Side-chain swaps in a nanobody against a bacterial transposon-transfer assisting protein

Target, the transposon-transfer assisting protein: MNITFEERQLMSLYNTGTRVGLIAALEEMRGYLAADETELRELTDNAAAKLRRMSDAEYDALDLFPDFEKEDMDAE

Starting nanobody, numbered sequentially rather than by an antibody scheme: QLQLVESGGGLVQAGGSMRLSCAASGSTFLITAGWHRQAPGKQRELVAAIKLERTSYDDSVKGRFTISRDNTKNTVYLQMNSLKVEDTAVYYCARLNFSSGEALYWGQGTQVTVSS

Predicted structure:
């Protein structure tokens, strides 16, 4: 399944550790988008649709970072 | 509705550090956000922006300021290091339009004063 770069970034930002949880997080965020945020809405809908079509095993194979254990990171 | 609440401003000596926070209320997520500042007598200018995982900075602050986000707290931060008197301004958090980068919503602002 082809996941675009922006779709992958959005999935990484909202990743909860399960496919169903990620779908739920994206749907919640979608509900708060302003009317003129059509591109972000479309990106979110496309990402959620791909997550619904994939299996949990395909989801587990994605290289999504859970986020932000604020302590680490670092490139510096 | 959306409210953006800045905190963390105040008085600091030149060379010091300060971290600003911007928490979004009303359940809006800060996927694309920015910090702007306005010094007395000057126009408000974009200082740092974050869009998904990508960041960008005004040249005057590169290497000194870092924008970051914690989605679990729906909060965006600006870490300011090596502060200069020229950084004195009111700093505003904004939610930005994903496509255009224009501010959709502004916070009330927090004063940062850098003394020599």
């Amino acid at each position: 399944m082809n996941i675009t770069f922006e779709e992958r970034q959005l999935m990484s930002l909202y990743n909860t550790g399960t496919r169903v949880g990620l779908i739920a997080a994206l749907e919640e965020m979608r509900g708060y988008l302003a009317a003129d945020e059509t591109e972000l809405r479309e990106l979110t809908d496309n990402a959620a649709a791909k997550l619904r079509r994939m299996s949990d095993a395909e989801y587990d194979a994605l290289d999504l970072f859970p986020d932000f254990e604020k302590e680490d990171m670092d490139a510096e | 509705q959306l409210q953006l609440v800045e905190s963390g401003g105040g008085l600091v000596q030149a060379g010091g550090s300060m971290r600003l926070s911007c928490a979004a209320s009303g359940s809006t997520f800060l996927i694309t956000a920015g910090w702007h500042r306005q010094a007395p007598g000057k126009q408000r200018e974009l200082v740092a922006a974050i869009k998904l995982e990508r960041t960008s900075y005004d040249d005057s602050v590169k290497g000194r300021f870092t924008i970051s986000r914690d989605n679990t707290k729906n909060t965006v931060y600006l870490q300011m290091n090596s502060l200069k008197v020229e950084d004195t301004a009111v700093y505003y958090c904004a939610r930005l339009n994903f496509s255009s980068g224009e501010a959709l919503y502004w916070g009330q602002g927090t004063q940062v004063t850098v003394s020599s």

All structures and effects on binding are computed, and none has been tested by experiment.

1. The first candidate carries S99N in the binder's CDR3, where Ser99 hydrogen-bonds to target Glu39. With this swap present, the binder's hold is predicted to stay about the same, so the starting design remains the baseline. Asn99 gives up the hydrogen bond and rests against target Glu37, while binder Asn97 and Leu104 gain contacts with target Glu37 and Ala34, respectively. The added packing may offset the lost bond.

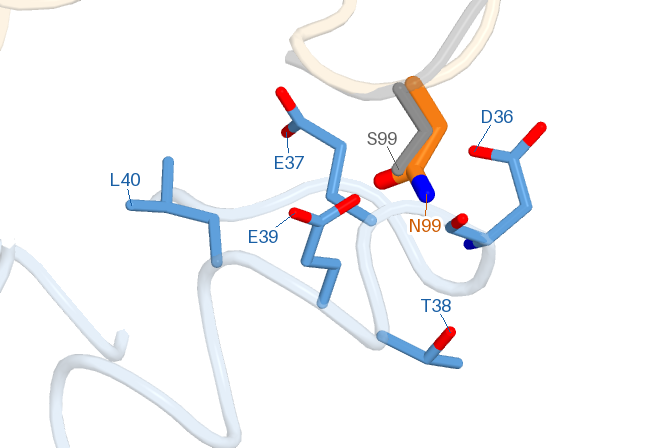
S99N near target Glu37 and Glu39, with the old binder overlaid on the new pose, the old side chain gray, the new one orange and target residues blue. Here and below, any dashes link polar atoms that lie close in one sampled model; the text goes by what most predictions agree on, which may be fewer bonds.

2. S27V changes Ser27 in CDR1, which lies against target Tyr32. Introducing it leaves the predicted affinity essentially unchanged, and the baseline stands. Val27 keeps the Tyr32 contact and also reaches target Glu28 and Met29 as the binder shifts its pose. A broader, more hydrophobic contact here appears to bring no net benefit.

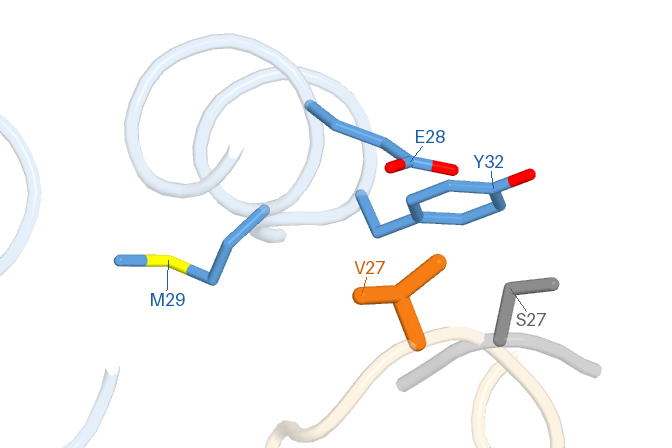
S27V beside target Glu28, Met29 and Tyr32.

3. S99H puts an imidazole ring in place of the serine hydroxyl at the CDR3 position that hydrogen-bonds to target Glu39. The variant is no different from the baseline in modeled binding and is set aside. His99 lies against target Glu37 and Glu39 without the hydrogen bond, and binder Asn97 and Phe98 also come to rest on Glu37. As with asparagine, extra packing may compensate for the missing polar interaction.

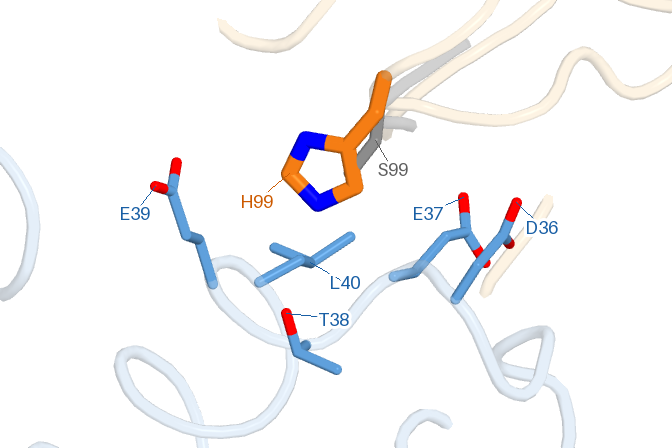
S99H near target Glu37 and Glu39, with the old binder overlaid on the new pose.

4. R95T replaces Arg95 of CDR3, which forms a salt bridge with target Glu37. This variant is expected to bind less avidly than the baseline, so arginine stays. The candidate cannot be placed reliably on the target, which leaves its contacts unknown. Threonine is short and uncharged, making loss of the charge pair the likely cause.

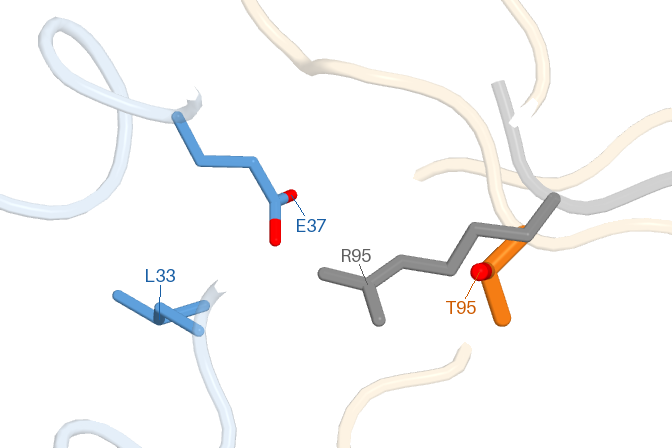
R95T with target Leu33 and Glu37.

5. I31M alters Ile31 in CDR1, which sits against a largely hydrophobic patch of target Tyr14, Met29 and Leu40. With methionine in place, the computed hold on the target is about as firm as before, and the swap is not kept. Met31 retains these neighbors and extends to target Leu10, while binder Leu52 loses contact with target Glu6. The patch seems to accept either nonpolar side chain.

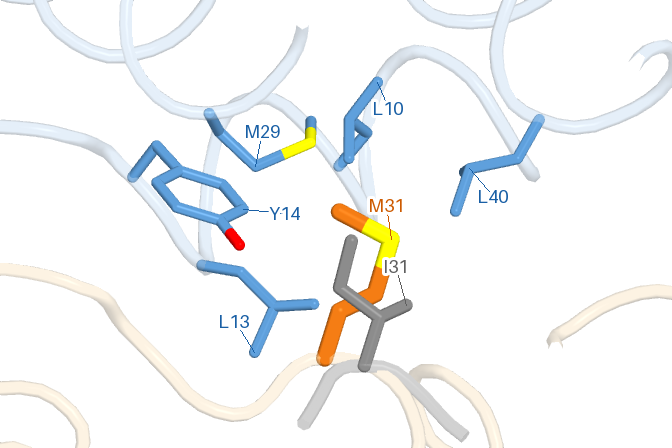
I31M among target Leu10, Tyr14, Met29 and Leu40.

6. S27R puts a long, positively charged side chain where binder Ser27 touches target Tyr32. The swap leaves the modeled affinity about where it was, and serine is retained. Arg27 trades the Tyr32 contact for a salt bridge with target Glu28. The new charge pair may only just repay that loss and the cost of desolvating and ordering a flexible side chain.

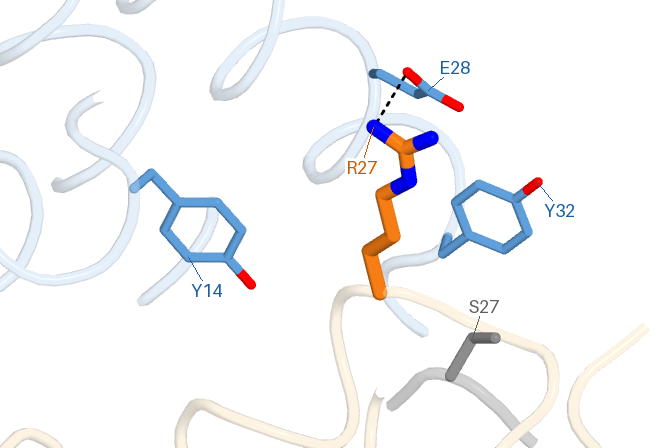
S27R with target Tyr14, Glu28 and Tyr32.

7. N97H changes Asn97 in CDR3, which only grazes target Asp36. The variant is predicted to be a stronger binder than the baseline and takes its place. His97 hydrogen-bonds to the backbone of Asp36, and binder Ile31 gains a contact with target Leu10. The ring plausibly bridges a gap that asparagine does not, securing the target loop that also carries Glu37.

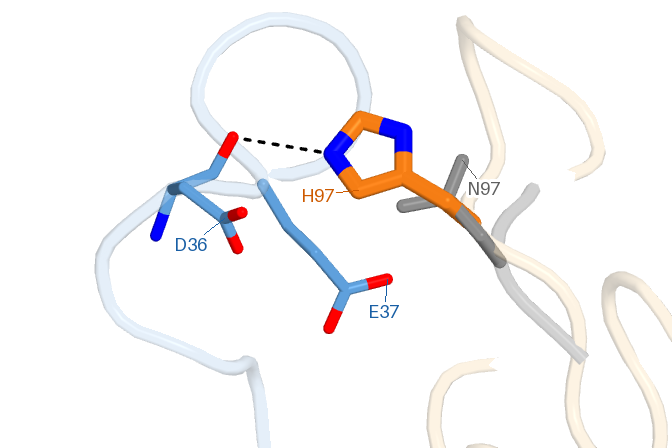
N97H beside target Asp36 and Glu37.

8. F29N is made in CDR1 of the N97H baseline. Binder Phe29, which lies against target Tyr14 in the starting design, has no consistent target contact in this background. The variant is expected to bind more avidly, and F29N joins the baseline. Asn29 only brushes target Tyr14, Met29, Leu33 and Leu40, but the binder settles differently: its Ser27 rests on target Tyr32, its Glu53 gains a hydrogen bond to target Ser12, and its Leu104 leaves target Glu37. The benefit may come more from this repositioning than from the asparagine's own contacts.

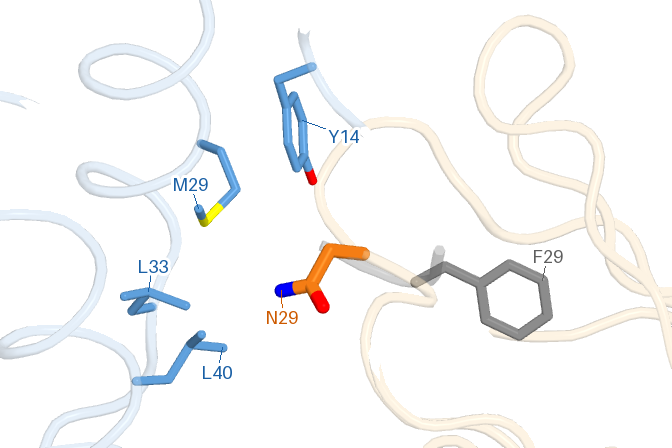
F29N with target Tyr14, Met29, Leu33 and Leu40.

9. E53Y replaces Glu53 in CDR2, which touches target Gln9 and hydrogen-bonds to target Ser12. With tyrosine present, the binder's hold is predicted to tighten, and the baseline now carries N97H, F29N and E53Y. Tyr53 lies along Gln9, Ser12 and Leu13 of a target helix and reaches Pro66 in a target loop. Its backbone hydrogen-bonds to Gln9, and the residue also bonds to the backbone of Leu13. A broad ring with a polar tip probably suits this site because it can cover the helix surface while still forming a hydrogen bond.

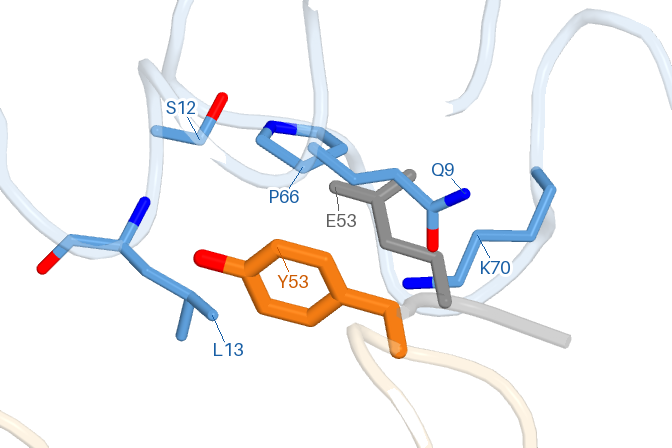
E53Y among target Gln9, Ser12, Leu13 and Pro66.

10. Y53T substitutes a small hydroxyl-bearing residue for binder Tyr53, which spans target Gln9, Ser12, Leu13 and Pro66. Introducing it sharply decreases the predicted affinity, and the baseline keeps tyrosine. Thr53 touches and hydrogen-bonds to Gln9 alone. A hydroxyl is apparently not enough without the reach and surface of the ring.

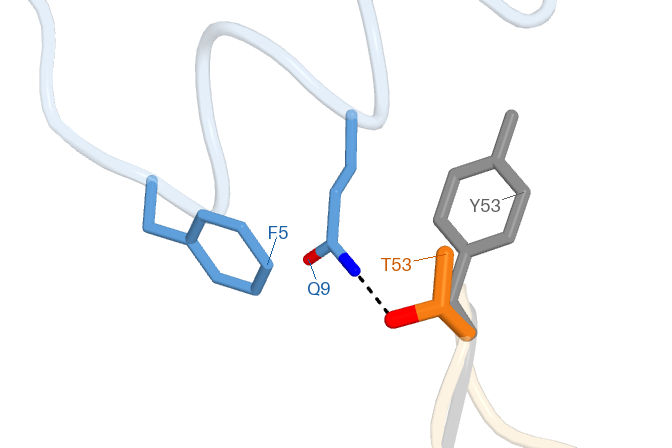
Y53T near target Phe5 and Gln9, with the old binder overlaid on the new pose.

11. Y53L exchanges the same tyrosine, with its helix packing and its bond to the backbone of target Leu13, for an aliphatic residue. The variant is modeled as a weaker binder than the baseline and is dropped. Leu53 keeps the backbone hydrogen bond and packing with target Gln9 and finds target Phe65, but loses Ser12, Leu13 and Pro66. Hydrophobicity alone seems unable to replace the tyrosine's shape and polar tip.

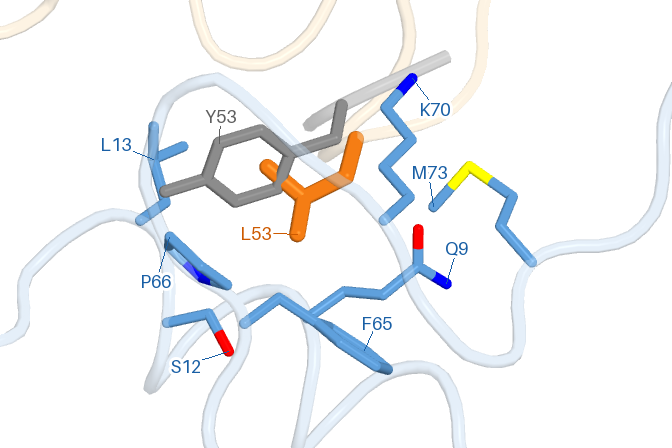
Y53L with target Gln9, Ser12, Leu13, Phe65 and Pro66.

12. N29T changes binder Asn29, which makes only glancing contact with target Tyr14, Met29 and Leu33. The variant is expected to bind less avidly than the baseline, so asparagine remains. Thr29 sits more fully against Met29, and the contacts therefore do not readily explain the decline. One possibility is that branching close to the backbone disfavors the CDR1 shape that asparagine allows.

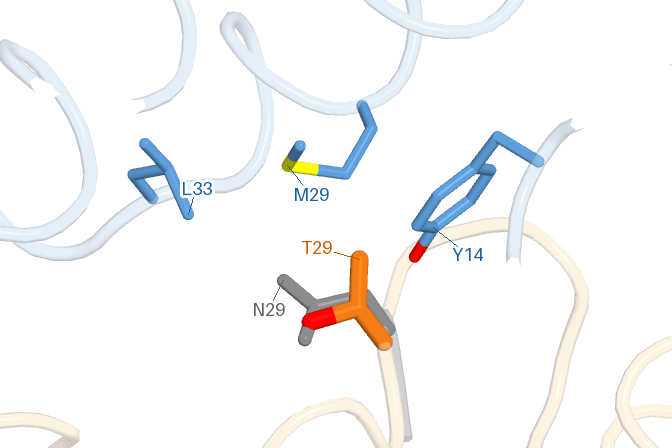
N29T beside target Tyr14, Met29 and Leu33.

13. S27T adds a methyl group to binder Ser27, which rests on target Tyr32. With this swap in place, the modeled hold on the target stays much the same, and the baseline is unchanged. Thr27 keeps the Tyr32 contact, although binder Tyr53 slips off target Pro66. Together with the valine and arginine candidates on the starting design, this suggests that position 27 tolerates varied size and charge.

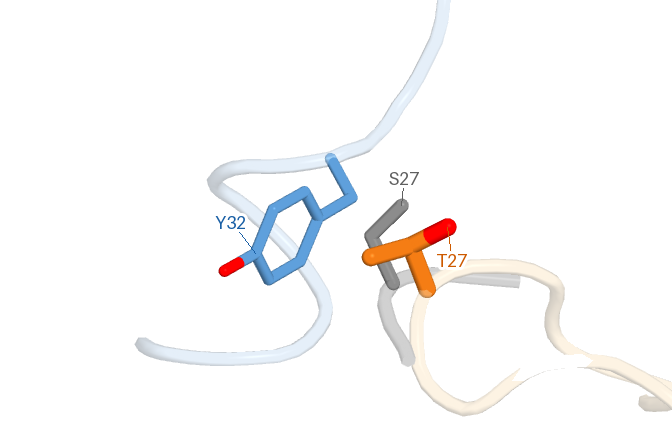
S27T next to target Tyr32.

14. L52Y enlarges Leu52 in CDR2, which fits against Glu6, Gln9 and Leu10 on a target helix. Introducing it greatly lowers the computed affinity, and leucine is kept. No dependable binding arrangement emerges, so contacts cannot be assigned to Tyr52. The longer, rigid ring may not fit the space that leucine fills, even though tyrosine is favored at the adjacent position.

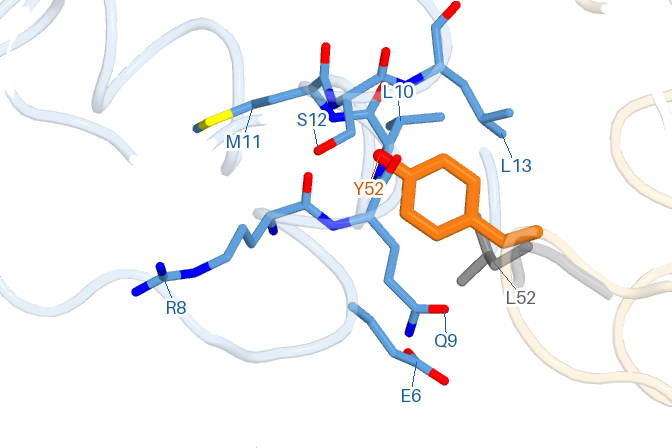
L52Y near target Glu6, Gln9 and Leu10, with the variant overlaid on the earlier design's pose.

15. N29L puts a nonpolar residue of similar size where binder Asn29 skims target Tyr14, Met29 and Leu33. The variant is predicted to be a far weaker binder than the baseline and is discarded. Leu29 finds no stable partner, and the pose moves. Binder Thr28 gains target Met29, but binder Ser27, Tyr53 and Asn71 lose their packing against target Tyr32, Pro66 and Leu13, respectively. With phenylalanine, threonine and leucine all less favorable than asparagine, position 29 probably acts through loop shape and the seating of the whole binder.

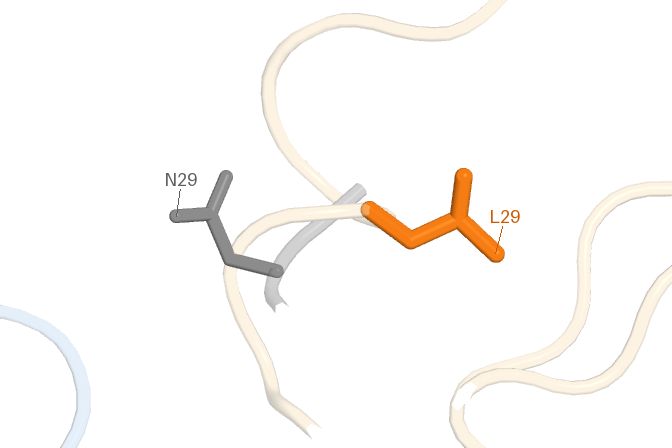
N29L with the old binder overlaid on the new pose and no target residue near enough to be drawn.

16. S99Y places a large aromatic residue where binder Ser99 hydrogen-bonds to target Glu39. The variant is expected to bind much less avidly than the baseline, and serine stays. Tyr99 leans on Glu39 without the hydrogen bond. Binder Leu104 regains target Glu37, but binder Tyr53 loses its backbone bond to target Gln9. Asparagine and histidine also give up the Glu39 bond, at no evident cost in the starting design, so the penalty may arise from tyrosine's bulk disturbing the wider interface.

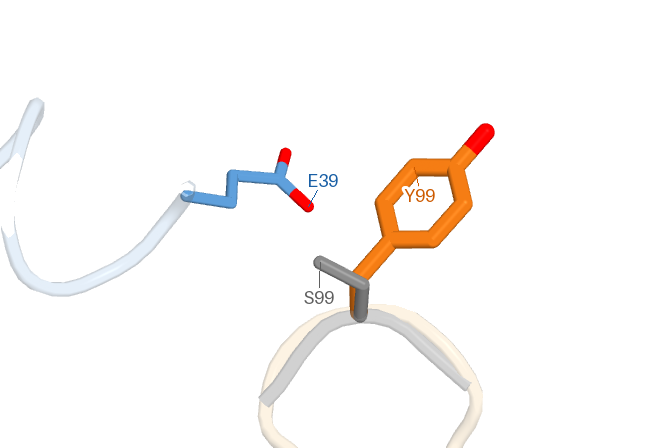
S99Y near target Glu39, with the old binder overlaid on the new pose.

17. R95L substitutes a hydrophobic side chain for binder Arg95, the salt-bridge partner of target Glu37. With leucine present, the binder's hold is predicted to loosen greatly, and the baseline stands. The position of this candidate on the target is too uncertain for contacts to be read. Neither polar threonine nor nonpolar leucine stands in for arginine, which points to a need for its positive charge and reach.

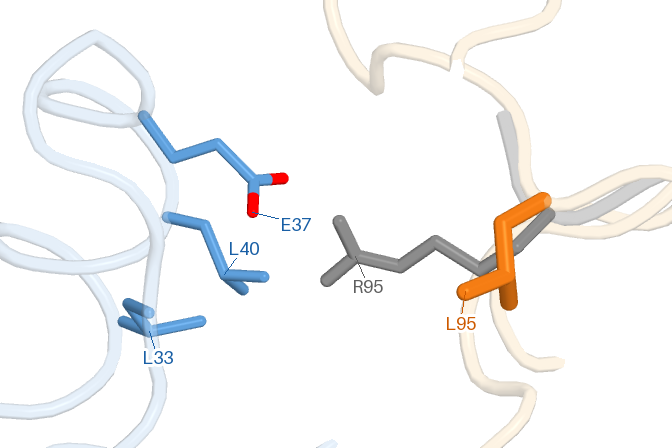
R95L near target Leu33, Glu37 and Leu40, with the variant overlaid on the earlier design's pose.

18. Y53I puts a beta-branched aliphatic residue in place of binder Tyr53, which covers target Gln9, Ser12, Leu13 and Pro66. The swap steeply decreases the modeled affinity and is not carried forward. Ile53 keeps the backbone bond and packing with Gln9 and touches target Phe68, but the tyrosine's other contacts vanish, and binder Ser27 leaves target Tyr32. Threonine, leucine and isoleucine all lose Ser12, Leu13 and Pro66, and beta branching may explain why threonine and isoleucine fare worst.

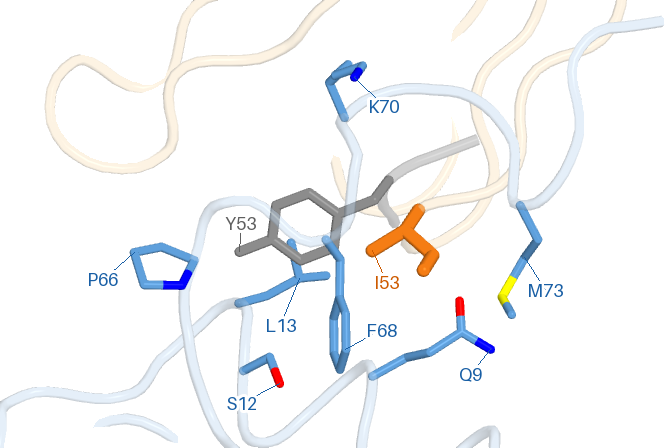
Y53I with target Gln9, Ser12, Leu13, Pro66 and Phe68.

19. L52S places a small polar residue where binder Leu52 meets target Glu6, Gln9 and Leu10. The variant is computed to be a much weaker binder than the baseline, which again keeps leucine. Its placement on the target cannot be trusted, so the cause is uncertain. Serine probably offers too little nonpolar surface, and the tyrosine result suggests that the site also selects for size and shape.

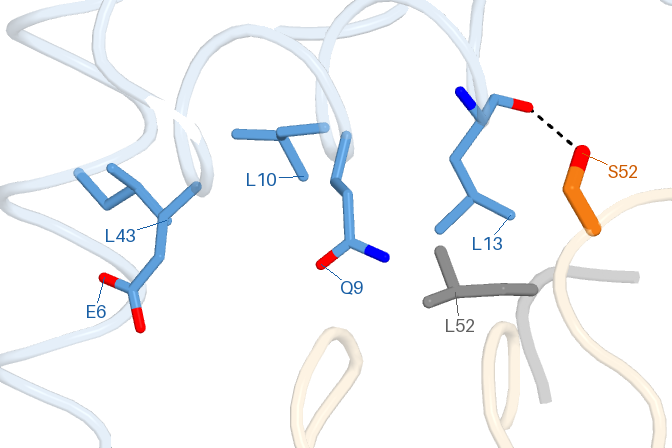
L52S with target Glu6, Gln9, Leu10, Leu13 and Leu43.

The best design overall combines F29N, E53Y and N97H. It is predicted to bind far more strongly than the starting nanobody, and its interface is modeled with confidence.

Final sequence: QLQLVESGGGLVQAGGSMRLSCAASGSTNLITAGWHRQAPGKQRELVAAIKLYRTSYDDSVKGRFTISRDNTKNTVYLQMNSLKVEDTAVYYCARLHFSSGEALYWGQGTQVTVSS

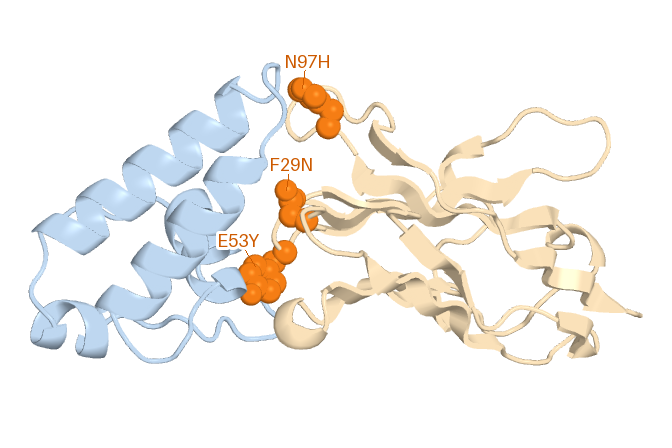
The whole final complex, with the target pale blue, the binder pale orange and the side chains introduced by F29N, E53Y and N97H as orange spheres.

The predictions favor a binder that covers the target's helical surface from Glu6 to Leu13 with closely fitting CDR2 side chains. Binder position 52 favors leucine over both a larger aromatic and a small polar residue. Position 53 favors tyrosine, which combines broad packing with hydrogen bonding, over threonine, leucine or isoleucine. At the target's acidic stretch, the favored CDR3 partners are charged or polar: Arg95 pairs with target Glu37, His97 bonds to the backbone of target Asp36, and Ser99 bonds to target Glu39.

Nonpolar packing completes the interface. Binder Ile31 meets target Tyr14, Met29 and Leu40, and methionine serves about as well in the starting design. Binder Phe98 lies against target Glu39, Leu40 and Leu43, and framework Arg69 and Asn71 engage target Leu13, although no swap tests these positions.

Binder position 29 favors asparagine despite its faint contacts, whereas position 27 touches the target but shows no preference among the residues tried. The predictions argue against removing the charge at binder position 95, placing a residue as bulky as tyrosine at 99, or using a hydrophobic or beta-branched side chain at 29.